Mutations in an antibody Fv modelled against a VRR-NUC domain-containing protein

Target sequence (residues cited without a prefix): MTPEKKVKQKVKKILKELSCYYCTPATGGYGFSGVPDFIVSYRGKFIGIECKANGNKPTALQEKNLNDIKNSLGQSLVVDETNVDMLECLILSSESNI

Starting Fv (heavy chain H: and light chain L:, each numbered sequentially): VH: EVQLVESGGGLVQPGKSLKLSCEASGFTIRYYGMHWVRQAPGRGLESVAYIRYRLGLEKYADAVKGRFTVSRDNAKNLLFLQMNILKSEDTAMYYCARGYLDSDYWGQGTMVTVSS VL: DIQMTQSPSSLPASLGDRVTINCQASQDIDDFLNWYQQKPGKAPKLLIYYADSLEDGVPSRFSGSGSGRDSSFTISSLESEDIGSYYCQQFWDTPYTFGPGTKLEIK

A model of the two together, with the target as the first chain:
């Protein structure tokens, strides 16, 4: 299993624990490119989650999508090995950055 | 560096109460799912209770619902299991575990014996 | 509660054997399944999480597979240090129930 897939597995478990609605967009080349790995609805909040590993950063297109979500008053998160354990806290409180 | 240390086990009569403690070090328990797992002598593992981050969302095995309460003191980094109305079938080694996400750290266990 | 079963309950094997342990859930649990090893007198040790992912420091001779209701755990070539009890555990829904265990023994 790749390191990034491990991060995605952890995110999936956390979203299940929170009883979020979520989907994992797959466009097949017909939809928008660079969409977040997870699109989430939790208590009326729209959340985009991009998963990374091994120090990788979002591509320019992924970053644009995350910014578009943020500018539309959603929440945008980039999650990797260093912060995935804090994801539940981040979703429940935007002020928790441990 | 991560350590979990259980305490408070012992011999107790049926119908009595006992409170177990688990001291966590090397991490802050408020961010993690925490478990109590028990194992009767010569038997398999059985989940007892689960508590996770904030809101105090506690979950219990059917066999202990209404009798056991899991709680924690985040300031002291302590996890607790209050066991009421103890029965002989509650006799087991009780482990504290951090089972949230991809880390799996377990304590050494504390033995509870319920003898009539 | 989600019921978990394991087969076999006891597994005598020789060094170098390929060993397979099966686990079945009472409902669909997706890939939300762990495998633990427990040696006598010791706390359990996580070997495999999310059905097929090796925990750091776990030898590559250990593997897991499966999803839905059925999962399996394999040791490709049994070593003497692999003796002990093996448990599957679902973490789809609380309580996160364990299988009854498989005791792996040398013939």
């Amino acid at each position: 299993m790749t390191p990034e897939k491990k991060v995605k597995q952890k995110v999936k478990k956390i979203l299940k624990e929170l009883s979020c609605y979520y989907c994992t967009p797959a466009t097949g080349g017909y939809g928008f490119s660079g969409v977040p790995d997870f699109i989430v609805s939790y208590r009326g909040k729209f959340i985009g989650i991009e998963c990374k590993a091994n120090g990788n950063k979002p591509t320019a297109l992924q970053e644009k999508n995350l910014n578009d979500i943020k500018n539309s008053l959603g929440q945008s998160l980039v999650v990797d090995e260093t912060n995935v354990d804090m994801l539940e806290c981040l979703i429940l409180s935007s002020e928790s950055n441990i | 560096e991560v350590q979990l240390v259980e305490s408070g086990g012992g011999l107790v009569q049926p119908g009595k109460s006992l409170k177990l403690s688990c001291e966590a070090s090397g991490f802050t328990i408020r961010y993690y799912g925490m478990h109590w797992v028990r194992q009767a002598p010569g038997r398999g593992l059985e989940s007892v209770a689960y508590i996770r981050y904030r809101l105090g969302l506690e979950k219990y095995a059917d066999a202990v619902k209404g009798r056991f309460t899991v709680s924690r003191d985040n300031a002291k980094n302590l996890l607790f299991l209050q066991m009421n109305i103890l029965k002989s079938e509650d006799t087991a080694m009780y482990y504290c575990a951090r089972g949230y996400l991809d880390s799996d750290y377990w304590g050494q266990g504390t033995m509870v014996t319920v003898s009539s | 509660d989600i019921q978990m079963t394991q087969s076999p309950s006891s597994l005598p094997a020789s060094l170098g054997d390929r060993v397979t342990i099966n686990c079945q859930a009472s409902q669909d649990i997706d890939d939300f399944l762990n495998w633990y090893q427990q040696k006598p007198g010791k706390a359990p040790k996580l070997l495999i999480y999310y059905a097929d992912s090796l925990e750091d420091g776990v030898p590559s001779r250990f593997s897991g597979s499966g999803s839905g209701r059925d999962s399996s755990f394999t040791i490709s070539s049994l070593e003497s240090e692999d003796i002990g009890s093996y448990y599957c555990q679902q973490f789809w829904d609380t309580p996160y129930t364990f299988g009854p265990g498989t005791k792996l023994e040398i013939k």

All structures and effects on binding are computed, and none was measured experimentally.

Design 1 introduces H:Y53A + H:R54N + L:D30P + L:Y49D into the starting Fv, the initial parent. H:Y53 rests against target C89 and L92, H:R54 also meets L92, L:D30 forms a salt bridge with K12, and L:Y49 grazes K6. The design is predicted to bind worse and cannot be placed reliably on the target. Lost nonpolar surface and a lost charge pair may both contribute.

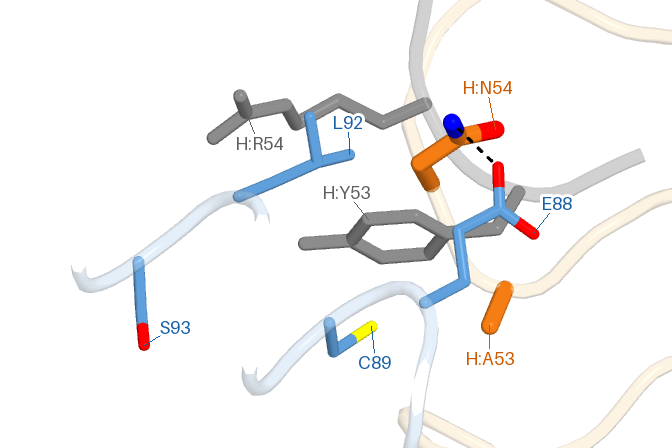
H:R54N and H:Y53A near target E88, C89, L92 and S93, with old side chains in gray, new ones in orange and target residues in blue. The close-ups each come from a single predicted structure, whose polar contacts are dashed; the discussion ignores those that don't recur across predictions.

Design 2 is H:R52K + L:Y96N. H:R52 pairs with E17 and E88 and hydrogen-bonds to the E17 backbone, while L:Y96 hydrogen-bonds to K13 and E17. Predicted affinity falls, and the binding geometry is uncertain. Lysine keeps the charge but offers fewer hydrogen-bonding directions than arginine, and asparagine is probably too short to stand in for the tyrosine.

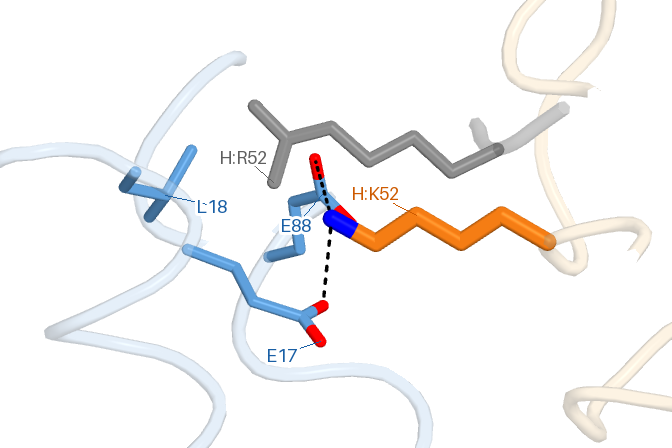
H:R52K with target E17, L18 and E88.

Design 3 carries H:Y50G + H:Y53I + L:F32I + L:S53A. H:Y50 brushes E17, H:Y53 contacts C89 and L92, L:F32 lies against K12, K13 and K16, and L:S53 meets M1. The modelled interface deteriorates, with no dependable pose. One plausible cost is the L:F32 ring, since a flat aromatic face suits the long hydrocarbon stems of lysines.

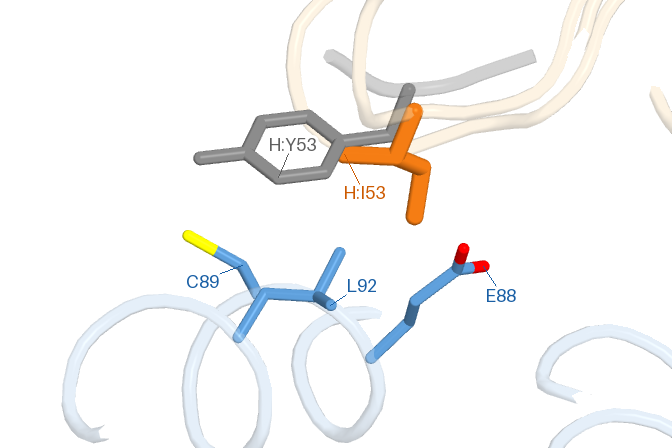
H:Y53I with target E88, C89 and L92.

Design 4, L:D52E + L:L54F, alters residues that only skim M1 and K6, respectively. Predicted affinity is about the same, and the parent is kept. Such peripheral residues may matter little, although the model yields no trustworthy pose to confirm this.

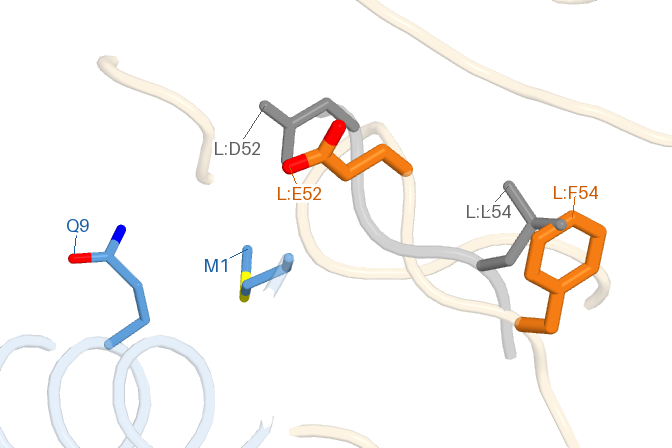
L:D52E and L:L54F with target M1 and Q9.

Design 5 combines H:R54L + L:D31T. H:R54 lies against L92, whereas L:D31 has no persistent partner. This design is predicted to bind better and becomes the parent. H:L54 nestles against E88 and L92, L:T31 hydrogen-bonds to Q9, and H:L55 gains contact with L18. Meanwhile H:Y53 leaves L92 and H:Y100 loses its hydrogen bond to E88. Leucine probably suits this largely nonpolar patch better than a charged side chain does, but the threonine's new bond could equally explain the gain.

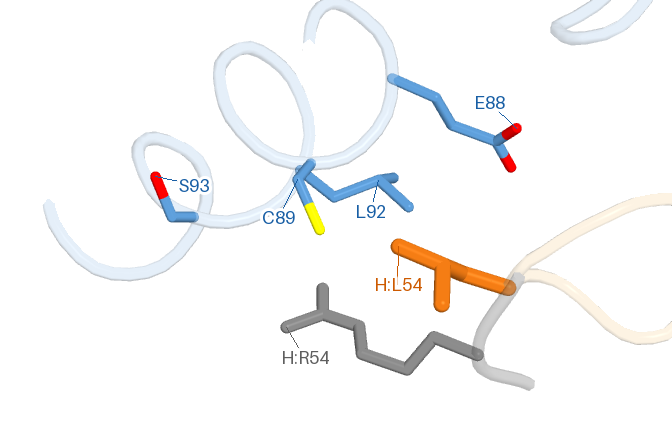
H:R54L with target E88, C89, L92 and S93.

Design 6 is H:L57K + H:Y100R. In the parent, H:L57 is marginally in touch with E17 and H:Y100 has no stable contact. The modelled interface is essentially unchanged in quality, so neither mutation is adopted. Neither new side chain finds a lasting partner, which suggests that added positive charge achieves little unless it engages an acidic residue.

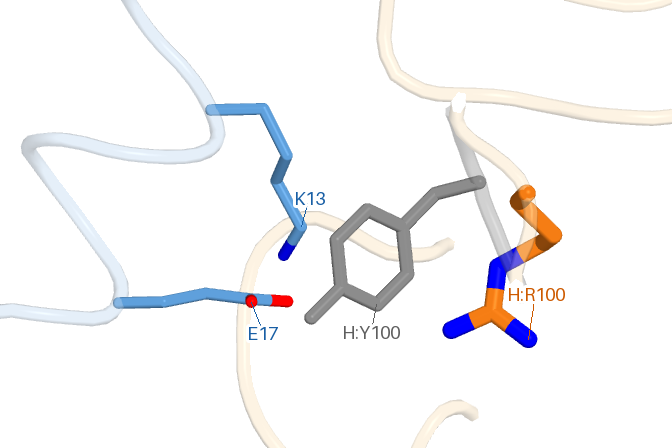
H:Y100R with target K13 and E17.

Design 7 contains H:Y53R + H:Y100D + L:D52N + L:F91L. Neither heavy-chain tyrosine now engages the target consistently, L:D52 grazes M1, and L:F91 leans on K13 while hydrogen-bonding to it through the backbone. Predicted affinity holds roughly level, and the parent stays. H:R53 gains a salt bridge to E88, H:D100 finds no partner, L:N52 still grazes M1, and L:L91 keeps only the backbone bond. H:L54 loses L92 and H:L55 loses L18, so the new charge pair may be offset by poorer packing.

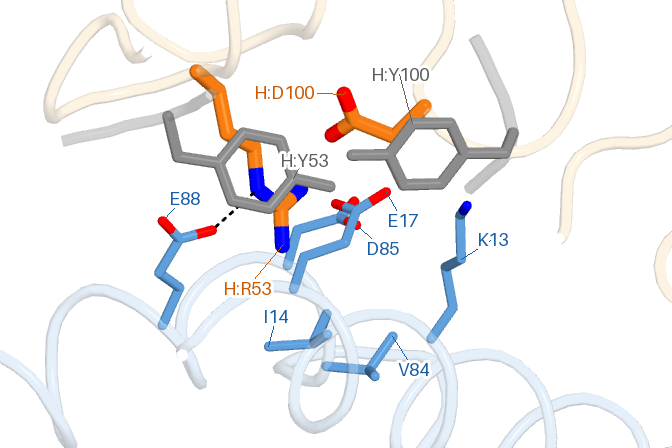
H:Y53R and H:Y100D with target K13, I14, E17, V84, D85 and E88.

Design 8 makes H:Y53H + H:L54V + H:L57F + L:Y96H. H:Y53 is unengaged, H:L54 contacts E88 and L92, H:L57 brushes E17, and L:Y96 links K13 and E17. The result is predicted to bind worse. H:H53 lies against E88 and hydrogen-bonds to it, but H:V54 meets only C89, H:F57 has no steady partner, and H:L55 loses L18. L:H96 keeps the bond to K13 and gives up E17. The shorter side chains at H:54 and L:96 likely cost more than H:H53 adds.

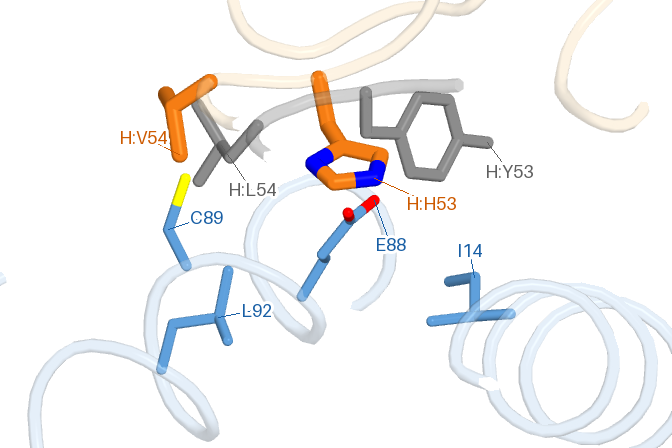
H:L54V and H:Y53H with target I14, E88, C89 and L92.

Design 9 pairs H:D102R + L:F91Y. H:D102 forms a salt bridge with K10, though it also sits near the like-charged D85, and L:F91 contacts K13 through its ring and backbone. Predicted affinity falls sharply, and no reliable complex emerges. Reversing the charge beside K10 probably turns attraction into repulsion, and the added hydroxyl at L:91 may also be hard to accommodate.

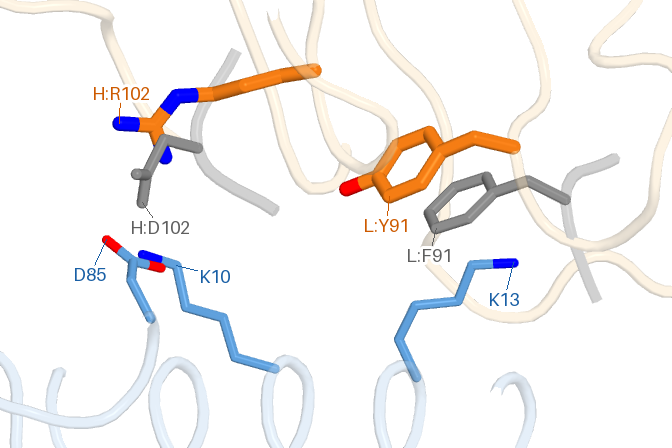
L:F91Y and H:D102R with target K10, K13 and D85.

Design 10 introduces H:L55F + H:L101Y + L:F32Y + L:Y50S. H:L55 contacts L18 and L92, H:L101 contacts K10 and I14, L:F32 covers Q9, K12 and K13, and L:Y50 rests on Q9. The modelled interface deteriorates greatly, leaving the Fv's position unresolved. New hydroxyls in packed sites, crowding at H:55 and loss of the L:Y50 ring are all possible causes.

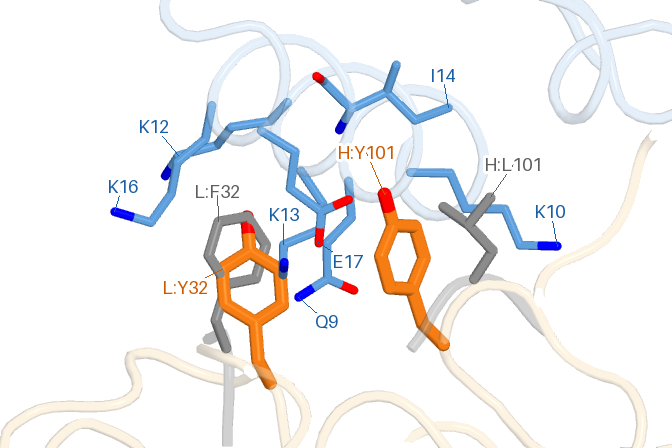
H:L101Y and L:F32Y with target Q9, K10, K12, K13, I14, K16 and E17.

Design 11 is H:Y100D + H:L101G + L:F32G + L:Y96F. Apart from the unengaged H:Y100, these residues all meet the helix running from Q9 to E17, H:L101 and L:F32 by packing and L:Y96 by hydrogen bonding. It is predicted to bind far worse and has no convincing pose. The glycines remove packing surface, and phenylalanine lacks the hydroxyl that serves K13 and E17. These losses are likelier causes than H:Y100D, which design 7 tolerates.

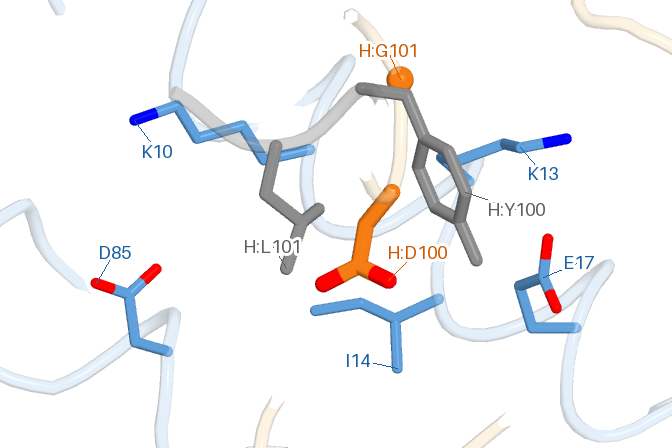
H:Y100D and H:L101G, with the variant laid onto the earlier design's pose, near target K10, K13, I14, E17 and D85.

Design 12, H:D102Q + L:Y50Q, replaces the aspartate paired with K10 and the ring resting on Q9. Predicted affinity drops, and placement on the target is uncertain. Glutamine supplies neither a negative charge nor an aromatic face. Together with design 9, this suggests that attraction to K10 outweighs any repulsion from D85, although neither design changes H:102 alone.

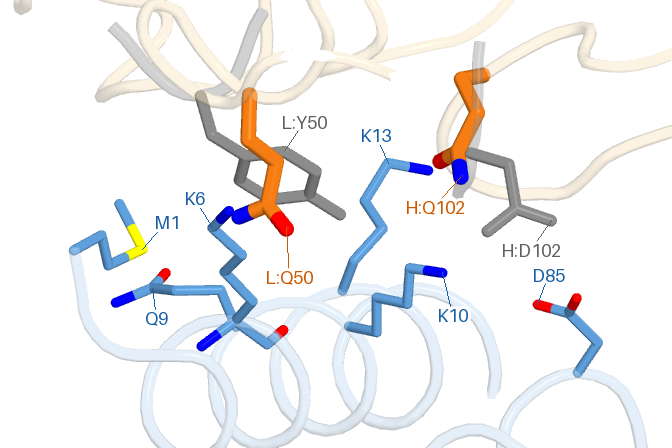
L:Y50Q and H:D102Q with target M1, K6, Q9, K10, K13 and D85.

Design 13 carries H:L54I + L:S53E. H:L54 sits against E88 and L92, and L:S53 lightly contacts K6. The modelled interface deteriorates, and no pose is well supported. Isoleucine, like the valine of design 8, branches close to the backbone and may fit less well than leucine. The contacts leave the role of the glutamate unexplained.

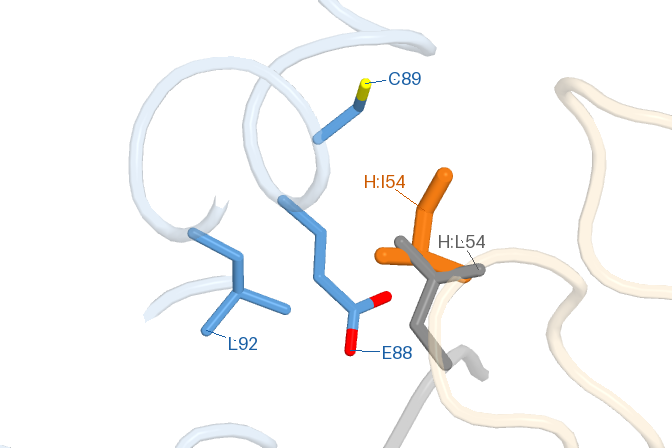
H:L54I with target E88, C89 and L92.

Design 14 combines H:R52Y + H:Y53H + H:L101F + L:T94R. H:R52 lies along E17 and hydrogen-bonds to its backbone, H:L101 contacts K10 and I14, and H:Y53 and L:T94 have no regular partners. The modelled interface improves, and all four mutations pass into the new parent. H:F101 spreads across K13, I14 and E17, and L:R94 forms a salt bridge with E17, while H:Y52 and H:H53 only skim E17 and E88, respectively. H:Y100 regains its bond to E88 and the L:W92 backbone bonds to K13, although H:Y31 loses C89 and H:Y50 loses a hydrogen bond to E17. The likely contributors are the new salt bridge and a broad ring at H:101 that lacks the hydroxyl tried in design 10.

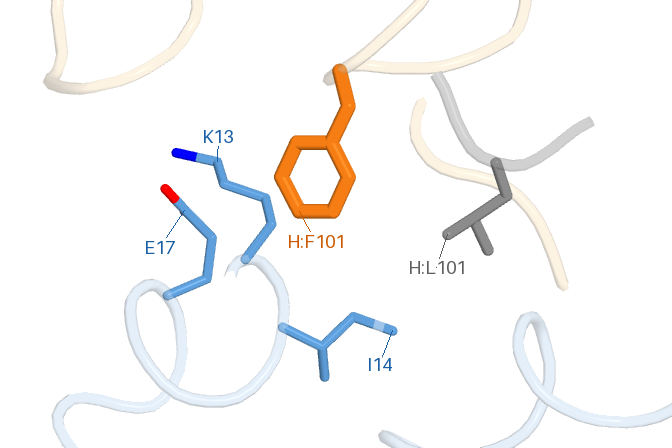
H:L101F, with the old binder laid onto the new pose, near target K13, I14 and E17.

Design 15 applies H:L57K + H:Y100R, the pair from design 6, to this parent. Here H:L57 has no lasting contact and H:Y100 hydrogen-bonds to E88. Predicted affinity rises, and both mutations are kept. H:R100 forms salt bridges with E17 and E88, while H:K57 remains unengaged, so the arginine is the more likely source of the gain. The contrast with design 6 shows that the pair's effect depends on its surroundings. Removing H:R52, which pairs with these same glutamates in the starting Fv, may have freed them for another arginine.

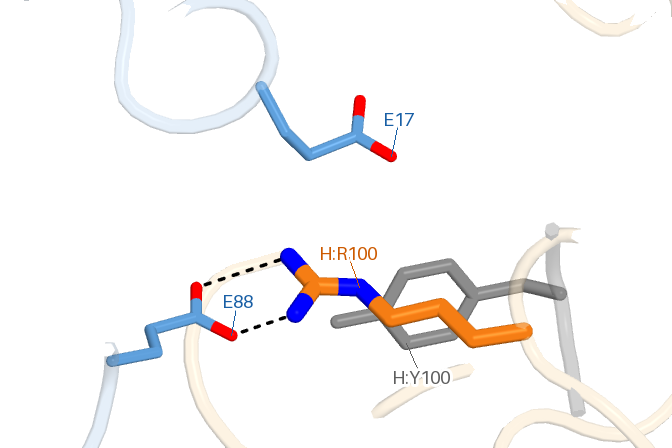
H:Y100R with target E17 and E88.

Design 15 is the best overall and is predicted to bind far better than the starting Fv, with moderate confidence in its modelled interface. It carries H:R52Y + H:Y53H + H:R54L + H:L57K + H:Y100R + H:L101F + L:D31T + L:T94R.

Final Fv: VH: EVQLVESGGGLVQPGKSLKLSCEASGFTIRYYGMHWVRQAPGRGLESVAYIYHLLGKEKYADAVKGRFTVSRDNAKNLLFLQMNILKSEDTAMYYCARGRFDSDYWGQGTMVTVSS VL: DIQMTQSPSSLPASLGDRVTINCQASQDIDTFLNWYQQKPGKAPKLLIYYADSLEDGVPSRFSGSGSGRDSSFTISSLESEDIGSYYCQQFWDRPYTFGPGTKLEIK

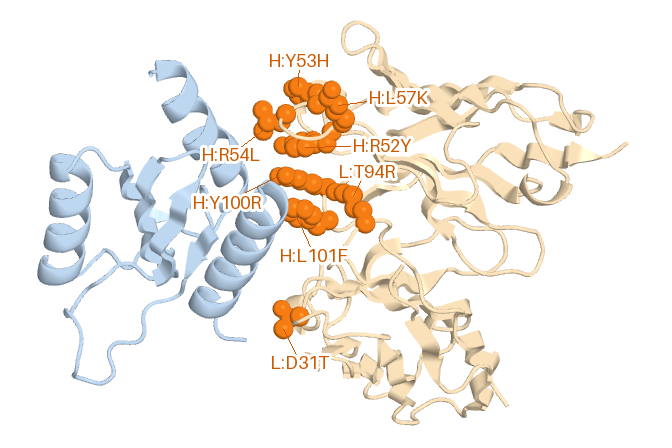
The whole final complex, with the target in pale blue, the binder in pale orange and side chains that differ from the start as orange spheres.

The predictions favor a binder that lays aromatic rings along the target's lysine-rich helix and places charges where they can pair. L:F32, L:Y50, L:F91, L:W92 and H:F101 together cover Q9, K10, K12, K13, K16 and E17. Arginines at H:100 and L:94 engage E17, with H:R100 also reaching E88, and aspartates at L:30 and L:93 pair with K12 and K16. Leucines at H:54 and H:55 suit the patch formed by L18, E88, C89 and L92. L:Y96 hydrogen-bonds to K13 and E17, while the small polar L:T31, L:D52 and L:S53 bond to Q9, the M1 backbone and K6, respectively.

The predictions disfavor valine or isoleucine at H:54, glycine or tyrosine at H:101, and the replacements tried for L:F32, L:Y50 and L:Y96. They also favor keeping H:D102, although its salt bridge to K10 is not among the final contacts. Because every design changes several residues at once, these preferences are inferences from combinations.